# A nanobody against a mycobacterial SnoaL-like domain protein

A tryptophan in a loop is the landmark of this site on the SnoaL-like domain protein from Mycobacteriaceae. The site also takes in loop prolines, a short stretch of helix and strands bearing methionines and other nonpolar side chains.

Target sequence: MSTPQDNANTVHRYLEFVAKGQPDEIAALYADDATVEDPVGSEVHIGRQAIRGFYGNLENVQSRTEVKTLRALGHEVAFYWTLSIGGDEGGMTMDIISVMTFNDDGRIKSMKAYWTPENITQR

Starting nanobody sequence: QLQLVESGGGLVQAGGSMRLSCAASGFTFYAELGWHRQAPGKQRELVAKISGSITDYDDSVKGRFTISRDNTKNTVYLQMNSLKVEDTAVYYCAAKQPYDPDNDPYWGQGTQVTVSS

Co-folded model of the target and the binder:
Amino acid sequence: MSTPQDNANTVHRYLEFVAKGQPDEIAALYADDATVEDPVGSEVHIGRQAIRGFYGNLENVQSRTEVKTLRALGHEVAFYWTLSIGGDEGGMTMDIISVMTFNDDGRIKSMKAYWTPENITQR
Amino acid sequence: QLQLVESGGGLVQAGGSMRLSCAASGFTFYAELGWHRQAPGKQRELVAKISGSITDYDDSVKGRFTISRDNTKNTVYLQMNSLKVEDTAVYYCAAKQPYDPDNDPYWGQGTQVTVSS
């Protein structure tokens, strides 16, 4: 049975794979019937195949991820983090709040990401 | 600044091939990228689009055109094979943001493709 600490560890692994642009590894963290809504209000991606398709956007893109605050309680993890792409000039940083829920086997059941264009800083 | 810059257009004989490129500056990798075209006297129509690993094509170009993306350069390509005179049009690069599905696409300035018989 997945603990809050196990779920927090999975979030850190997720963010590492995001930073390395590794969509196959990201998709493998999700349950077969999981959902992704990123950002909230956009198309919901249902099932691991659709989720892998969505994360293809970041394939081979090198970025930096940093957790600012993370809370793991019950079967959920809420975290505030940043995603930075590019160098000091011409790059961008996104400030994102995300919530993941987890199945008992430790796979991600759902993920929602909260951001709008005002959360993007161009450098 | 958000910017879409097309290149690769020109004149080609029917049956030939051509590759279009579009550099998408300032867009996040979440953006859906695509190609539209507008022939004289006609409305602009979708040719192909790519979001993540998912591609979609207009029926008139399936099997002849291939859209692809180099995420490291944030550049989208349209490989056009077996070109026909009816493919003659101005081809526009387009980008849509994922957080506002009703938002109008951002457009490039377009590149002319002319297919001669």

All structures and binding effects described here were predicted by computer, and none was measured at the bench. Residues are numbered sequentially along each chain, without an antibody numbering scheme.

In the starting model, the nanobody's CDR1 loop reached from the target's helix to its strands, CDR2 lay along the helix, and CDR3 met target P39, W115 and P117. Framework residues R69 and N71 added hydrogen bonds in and beside the helix. Every mutation was made in the nanobody, and each variant was built on and compared with the best design so far, initially the starting sequence.

## Variant 1: F29->Q and G52->T

With F29->Q in CDR1 and G52->T in CDR2, predicted affinity was far lower. F29 had rested against target N57, L58, L83 and I85, while the G52 backbone hydrogen-bonded to target N57. The variant could not be placed reliably. A polar amide may have suited the largely nonpolar patch poorly, and threonine may have crowded the helix.

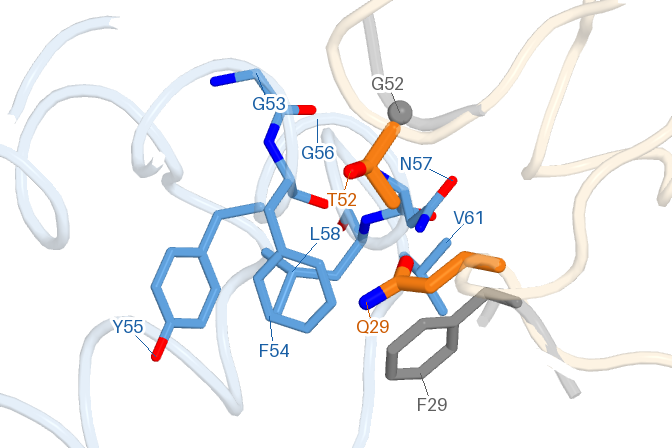
F29->Q and G52->T are laid onto the earlier design's pose, with old side chains gray, new ones orange and target residues, including N57, L58 and V61, blue. Here and below, any dashes link polar atoms that lie close in one sampled model; some don't hold up in repeat predictions, and the text doesn't count them.

## Variant 2: Y30->L and S53->Q

The pairing of Y30->L in CDR1 with S53->Q in CDR2 came out behind in the prediction. Y30 had hydrogen-bonded to target D38 and lain against target F54, M94 and W115. S53 had hydrogen-bonded to target R52 and, backbone to backbone, to target G53. No dependable pose emerged, so either the smaller leucine or the longer glutamine could have been responsible.

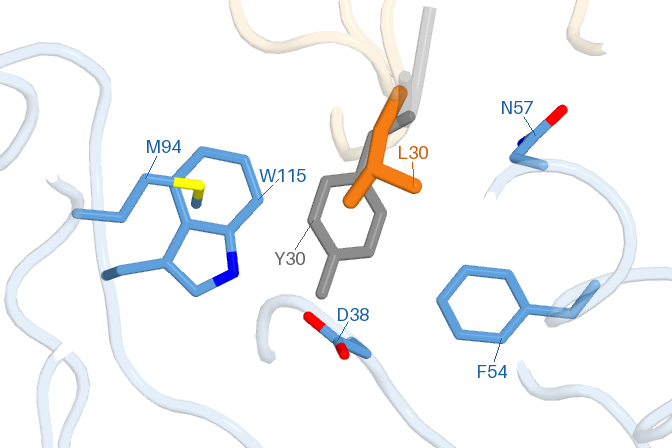
Y30->L is shown with target D38, F54, M94 and W115.

## Variant 3: Y30->F and D56->Y

Y30->F, together with D56->Y in CDR2, was predicted to be tolerated, with no gain, and was not kept. Phenylalanine lost the hydrogen bond to target D38 but lay against target F54, N57, M94 and W115, suggesting that the tyrosine hydroxyl was dispensable. Nanobody position 56 made no lasting target contact with either side chain.

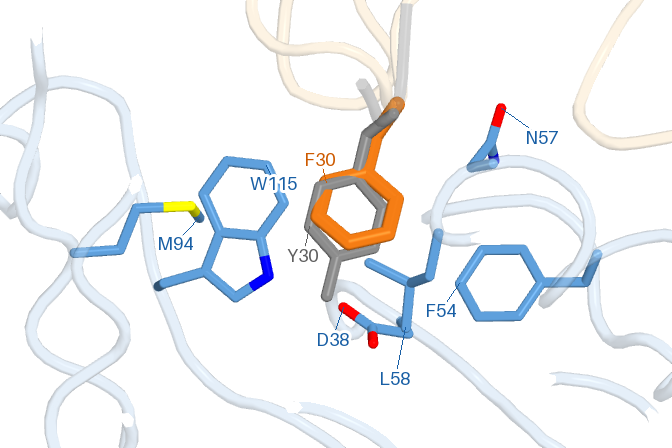
Y30->F appears among target D38, F54, N57, M94 and W115.

## Variant 4: A31->S and S51->H

Predicted affinity was lower after A31->S in CDR1 and S51->H in CDR2. A31 had no consistent partner on the target, and S51 only grazed target G53 and N57. The variant's position was uncertain, and such sparse contacts explain little, although histidine may have been too bulky so near the helix.

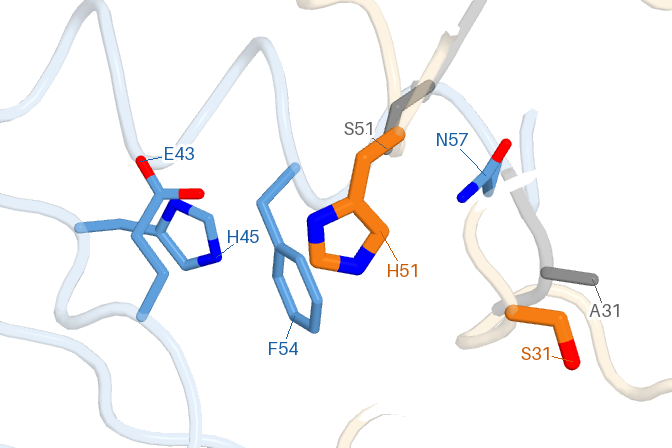
S51->H and A31->S are drawn with target E43, H45, F54 and N57.

## Variant 5: S53->L and P98->W

Combining S53->L with P98->W in CDR3 was predicted to be damaging. Leucine has no hydroxyl to offer target R52, and tryptophan is much larger than the proline that had fitted against target P39 and W115. Either could have disturbed the interface, but the model gave no trustworthy arrangement to distinguish them.

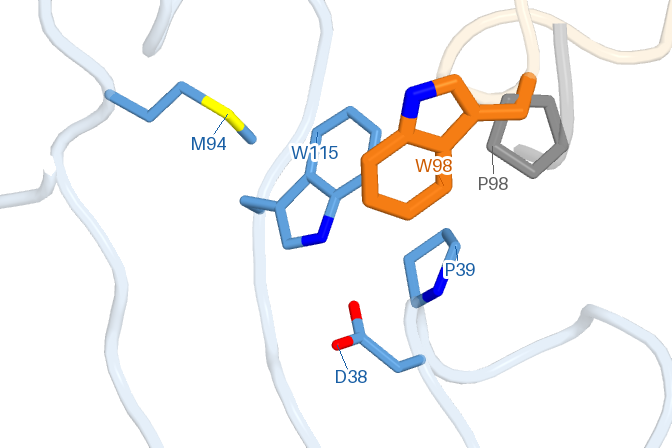
P98->W is shown beside target D38, P39, M94 and W115.

## Variant 6: Y30->R and Y99->W

Y30->R with the CDR3 mutation Y99->W left predicted affinity about the same, and neither was carried forward. R30 formed a salt bridge with target D38 and still touched target F54, but gave up target M94 and W115. The charge pair may have offset the lost nonpolar contact. W99 lay against target W115 and P117, as tyrosine had.

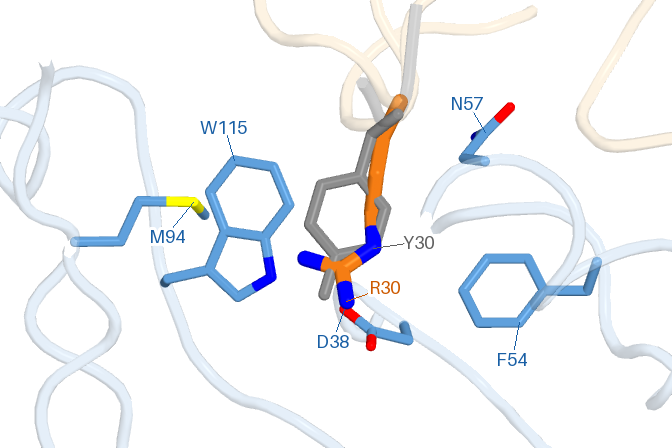
Y30->R appears with target D38, F54, M94 and W115.

## Variant 7: G52->T and Y99->V

The variant carrying G52->T and Y99->V fell behind in the prediction, and its binding mode was unresolved. Threonine again replaced the glycine whose backbone bonded to target N57. Valine, short and branched, probably could not cover target W115 and P117 as an aromatic ring did, though its share of the loss was not isolated.

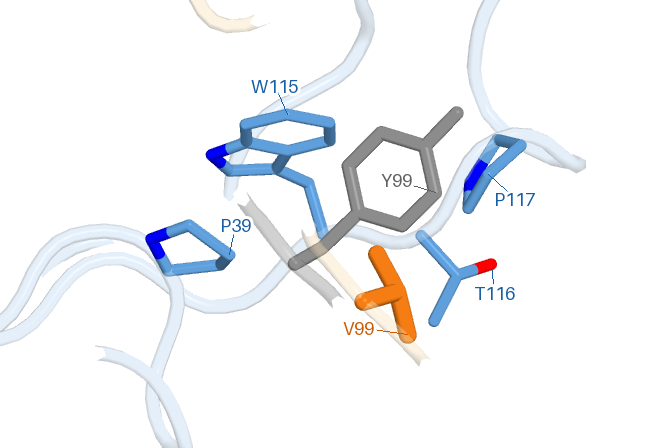
Y99->V is drawn near target P39, W115 and P117.

## Variant 8: G52->P and S53->D

The adjacent mutations G52->P and S53->D lowered predicted affinity. The original pair had hydrogen-bonded to target R52, G53 and N57, whereas the new pair could not be located with confidence. Proline restricts the backbone and lacks an amide hydrogen, so it may have reshaped CDR2. Any attraction between aspartate and target R52 was apparently insufficient.

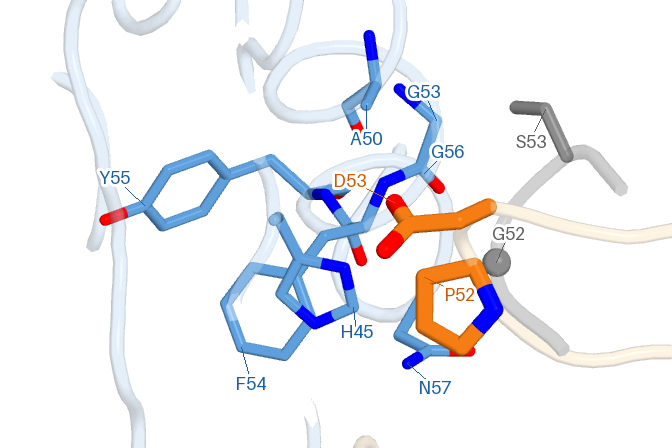
S53->D and G52->P are laid onto the earlier design's pose beside target G53, F54, G56 and N57.

## Variant 9: Y30->F and I54->T

Y30->F with I54->T in CDR2 came out level in the prediction, so the starting sequence remained the best design so far. F30 contacted target F54, N57, L58 and M94, again without a bond to target D38. T54 only brushed target G53, where isoleucine had sat more closely. Neither the hydroxyl nor that close fit seemed essential.

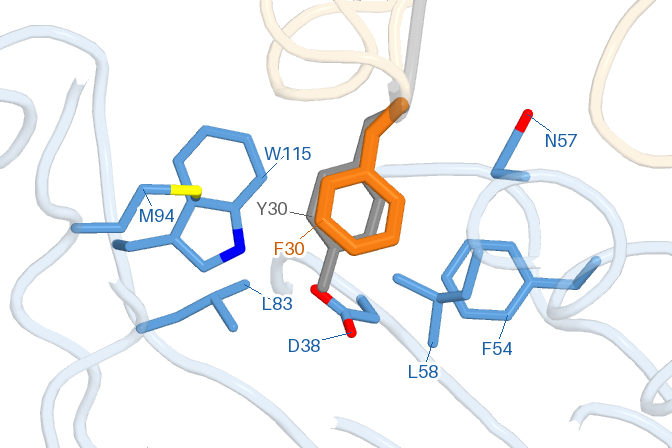
Y30->F is shown among target F54, N57, L58 and M94.

## Variant 10: F27->Y and G52->Q

F27->Y in CDR1 and G52->Q were together predicted to be damaging. F27 had made only glancing contact with target M92, and no reliable complex showed where the added hydroxyl went. Glutamine, like threonine, may have hindered the backbone's approach to target N57.

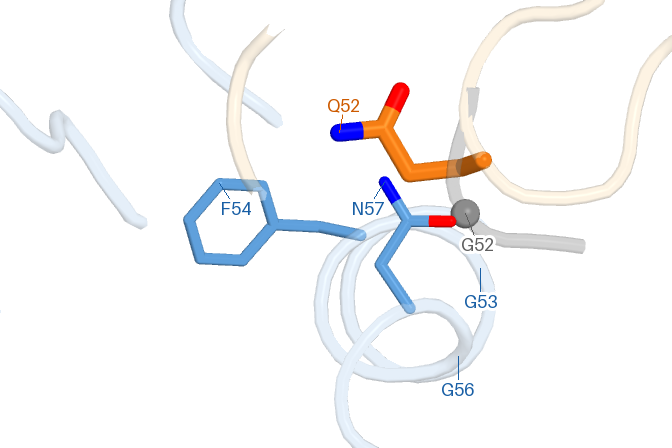
G52->Q appears beside target G53, F54, G56 and N57.

## Variant 11: T28->W and S53->E

Lower predicted affinity followed T28->W in CDR1 and S53->E. T28 had skimmed target M92, M94 and I120, but the model was too uncertain to show whether tryptophan reached them. Glutamate could in principle pair with target R52, yet its length may have disrupted the close hydrogen bonding that serine allowed.

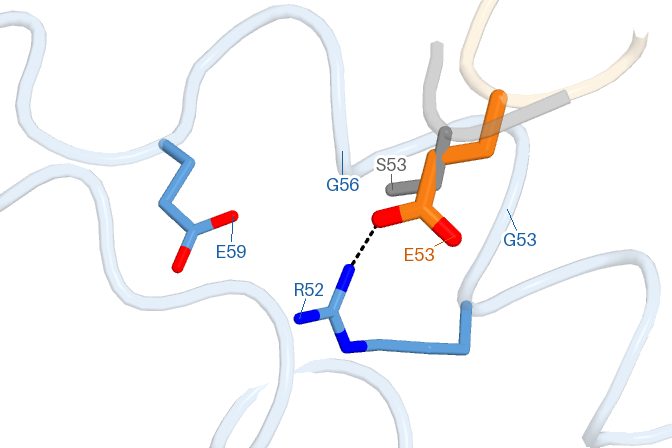
S53->E is drawn with target R52, G53, G56 and E59.

## Variant 12: G52->Q and Y99->F

When G52->Q was paired with Y99->F, the design came out behind in the prediction and had no well-defined pose. Phenylalanine preserved the ring that had met target W115 and P117. The more drastic replacement of glycine beside target N57 was therefore the likelier cause.

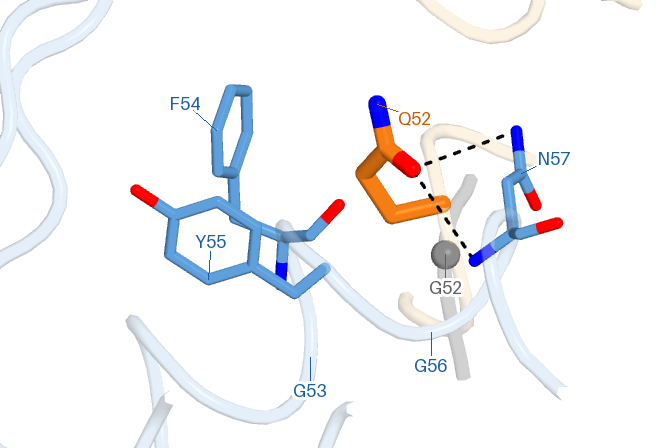
G52->Q is shown along target residues G53 to N57.

## Variant 13: F29->L and Y99->F

Predicted affinity was higher with F29->L and Y99->F, and this variant became the best design so far. L29 kept contact with target N57 and exchanged target L58, L83 and I85 for V61. F99 stayed against target W115 and P117. A smaller nonpolar residue may have let CDR1 settle more comfortably, although the two mutations' effects were not separated.

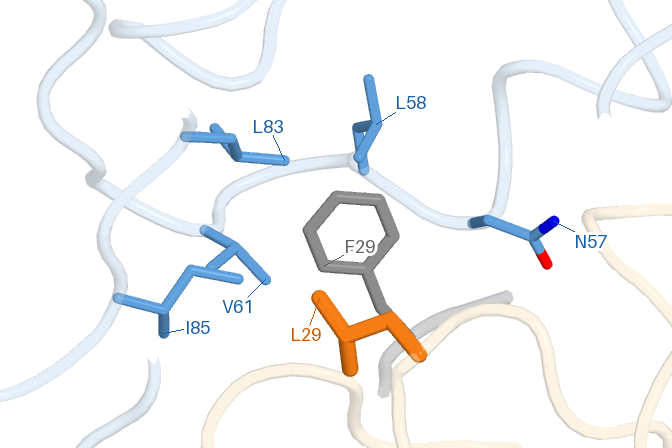
F29->L appears with target N57, L58, V61, L83 and I85.

## Variant 14: Y30->H and G52->E

Introduced into variant 13, Y30->H and G52->E were predicted to be severely damaging. In that parent, Y30 lay against target F54, M94 and W115, and G52 retained its bond to target N57. The new contacts could not be established. Histidine may have been too polar for the patch, while glutamate brought bulk and charge close to the helix.

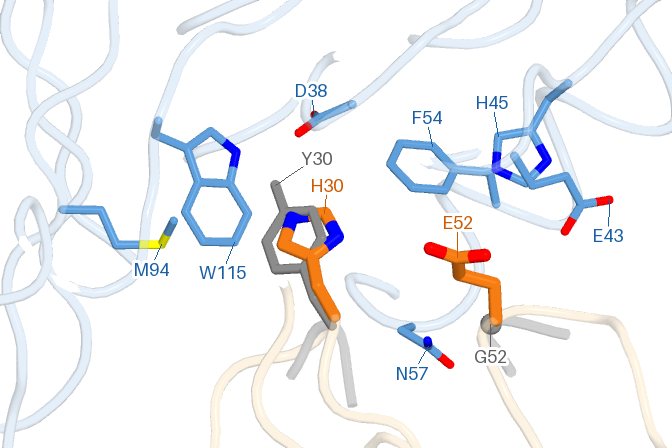
Y30->H and G52->E are drawn with target D38, F54, N57, M94 and W115.

## Variant 15: S53->T and P98->L

S53->T with P98->L came out far behind variant 13 in the prediction. S53 had sat against target G53 while bonding to it and to target R52, and P98 had contacted target P39 and W115. No convincing pose remained. Threonine keeps a hydroxyl, but its extra methyl group may have been too much here; alternatively, leucine may have crowded the target's loops.

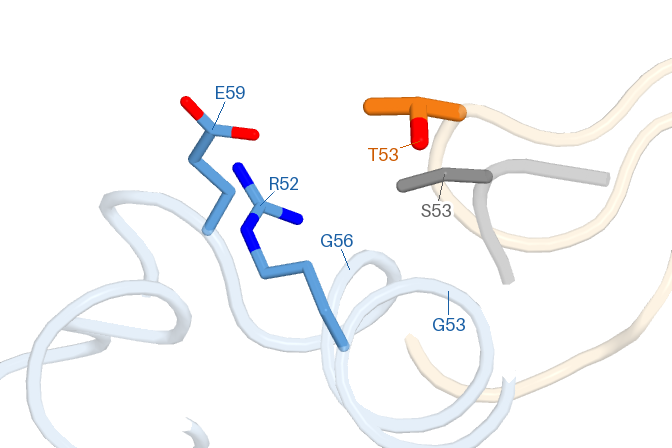
S53->T is shown beside target R52, G53, G56 and E59.

## Variant 16: T28->I and N103->G

T28->I and the CDR3 mutation N103->G were predicted to be advantageous, and both were carried forward. T28 had lightly touched target M92 and I120, whereas I28 had no persistent target contact, nor did position 103 before or after. Elsewhere, nanobody F27 settled against target M92, M94 and W115, and nanobody L29 lost target V61. The benefit was plausibly indirect, arising from altered loop shape.

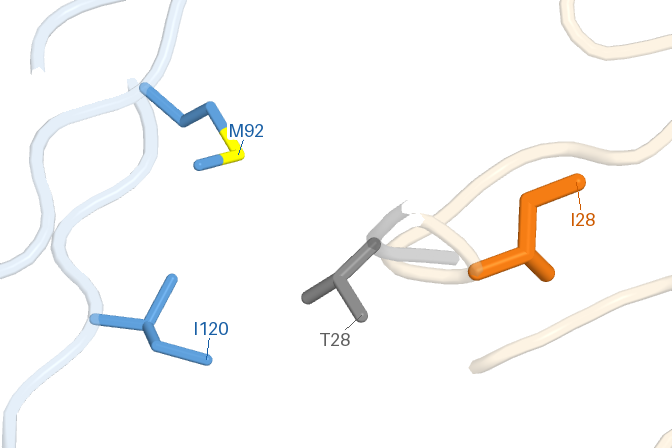
T28->I appears with target M92 and I120.

## Variant 17: P98->S and F99->Y

P98->S and F99->Y came out ahead of variant 16 in the prediction and were kept. Proline had rested on target P39, whereas serine made only faint contact with target D38, P39, S42 and W115. The restored tyrosine met target W115 and P117, just as phenylalanine had. These contacts do not explain the gain, though a freer backbone might have helped seat the ring.

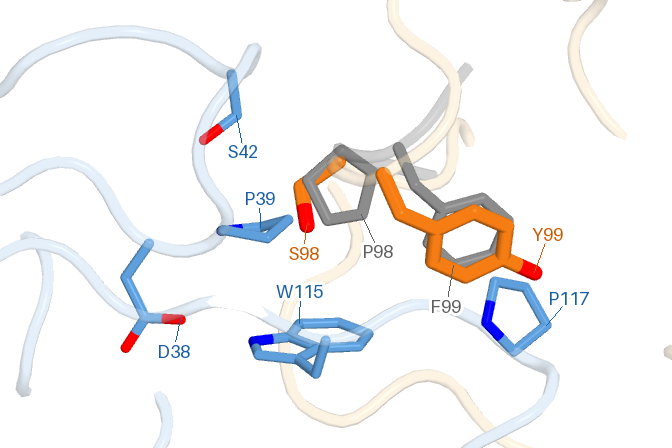
F99->Y and P98->S are drawn with target D38, P39, S42, W115 and P117.

## The resulting design: T28->I, F29->L, P98->S and N103->G

Variant 17 was the best design overall, with a confidently modelled interface and far higher predicted affinity than the starting nanobody.

Final sequence: QLQLVESGGGLVQAGGSMRLSCAASGFILYAELGWHRQAPGKQRELVAKISGSITDYDDSVKGRFTISRDNTKNTVYLQMNSLKVEDTAVYYCAAKQSYDPDGDPYWGQGTQVTVSS

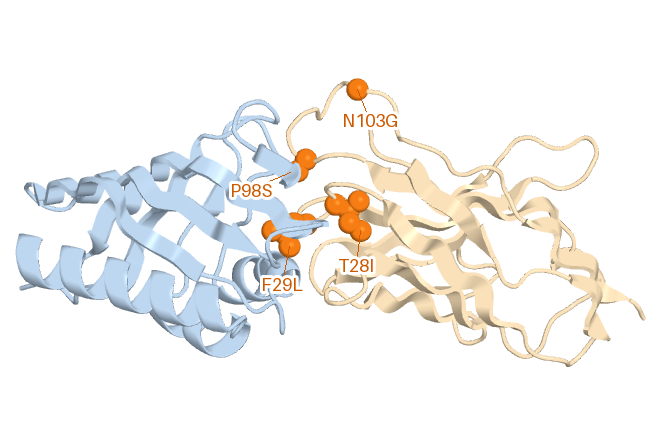
The whole final complex shows the target in pale blue, the nanobody in pale orange and side chains that differ from the start as orange spheres.

## What this target wants from a binder

The predictions favored aromatic rings around target W115. In the final model, nanobody F27 covered target M92, M94, W115 and I120; nanobody Y30 met target F54, N57, L58, M94 and W115; and nanobody Y99 lay against target W115 and P117. In the pairs tested, position 30 also tolerated phenylalanine or arginine, and position 99 phenylalanine or tryptophan. The favored combination also had a nonpolar leucine at position 29, beside target L58, along with nanobody I28, S98 and G103, which made little direct contact.

Along the helix, the predictions favored small residues and close hydrogen bonding. Nanobody G52 bonded to target N57, and nanobody S53 to target R52 and G53, supported by the nanobody's I54, R69 and N71. Every variant that replaced G52 or S53 had lower predicted affinity, making larger side chains there the clearest thing to avoid. Glutamine at nanobody position 29, leucine or histidine at 30, large side chains at 98 and valine at 99 also appeared only in disfavored variants, although each came with a second mutation that may have caused the loss.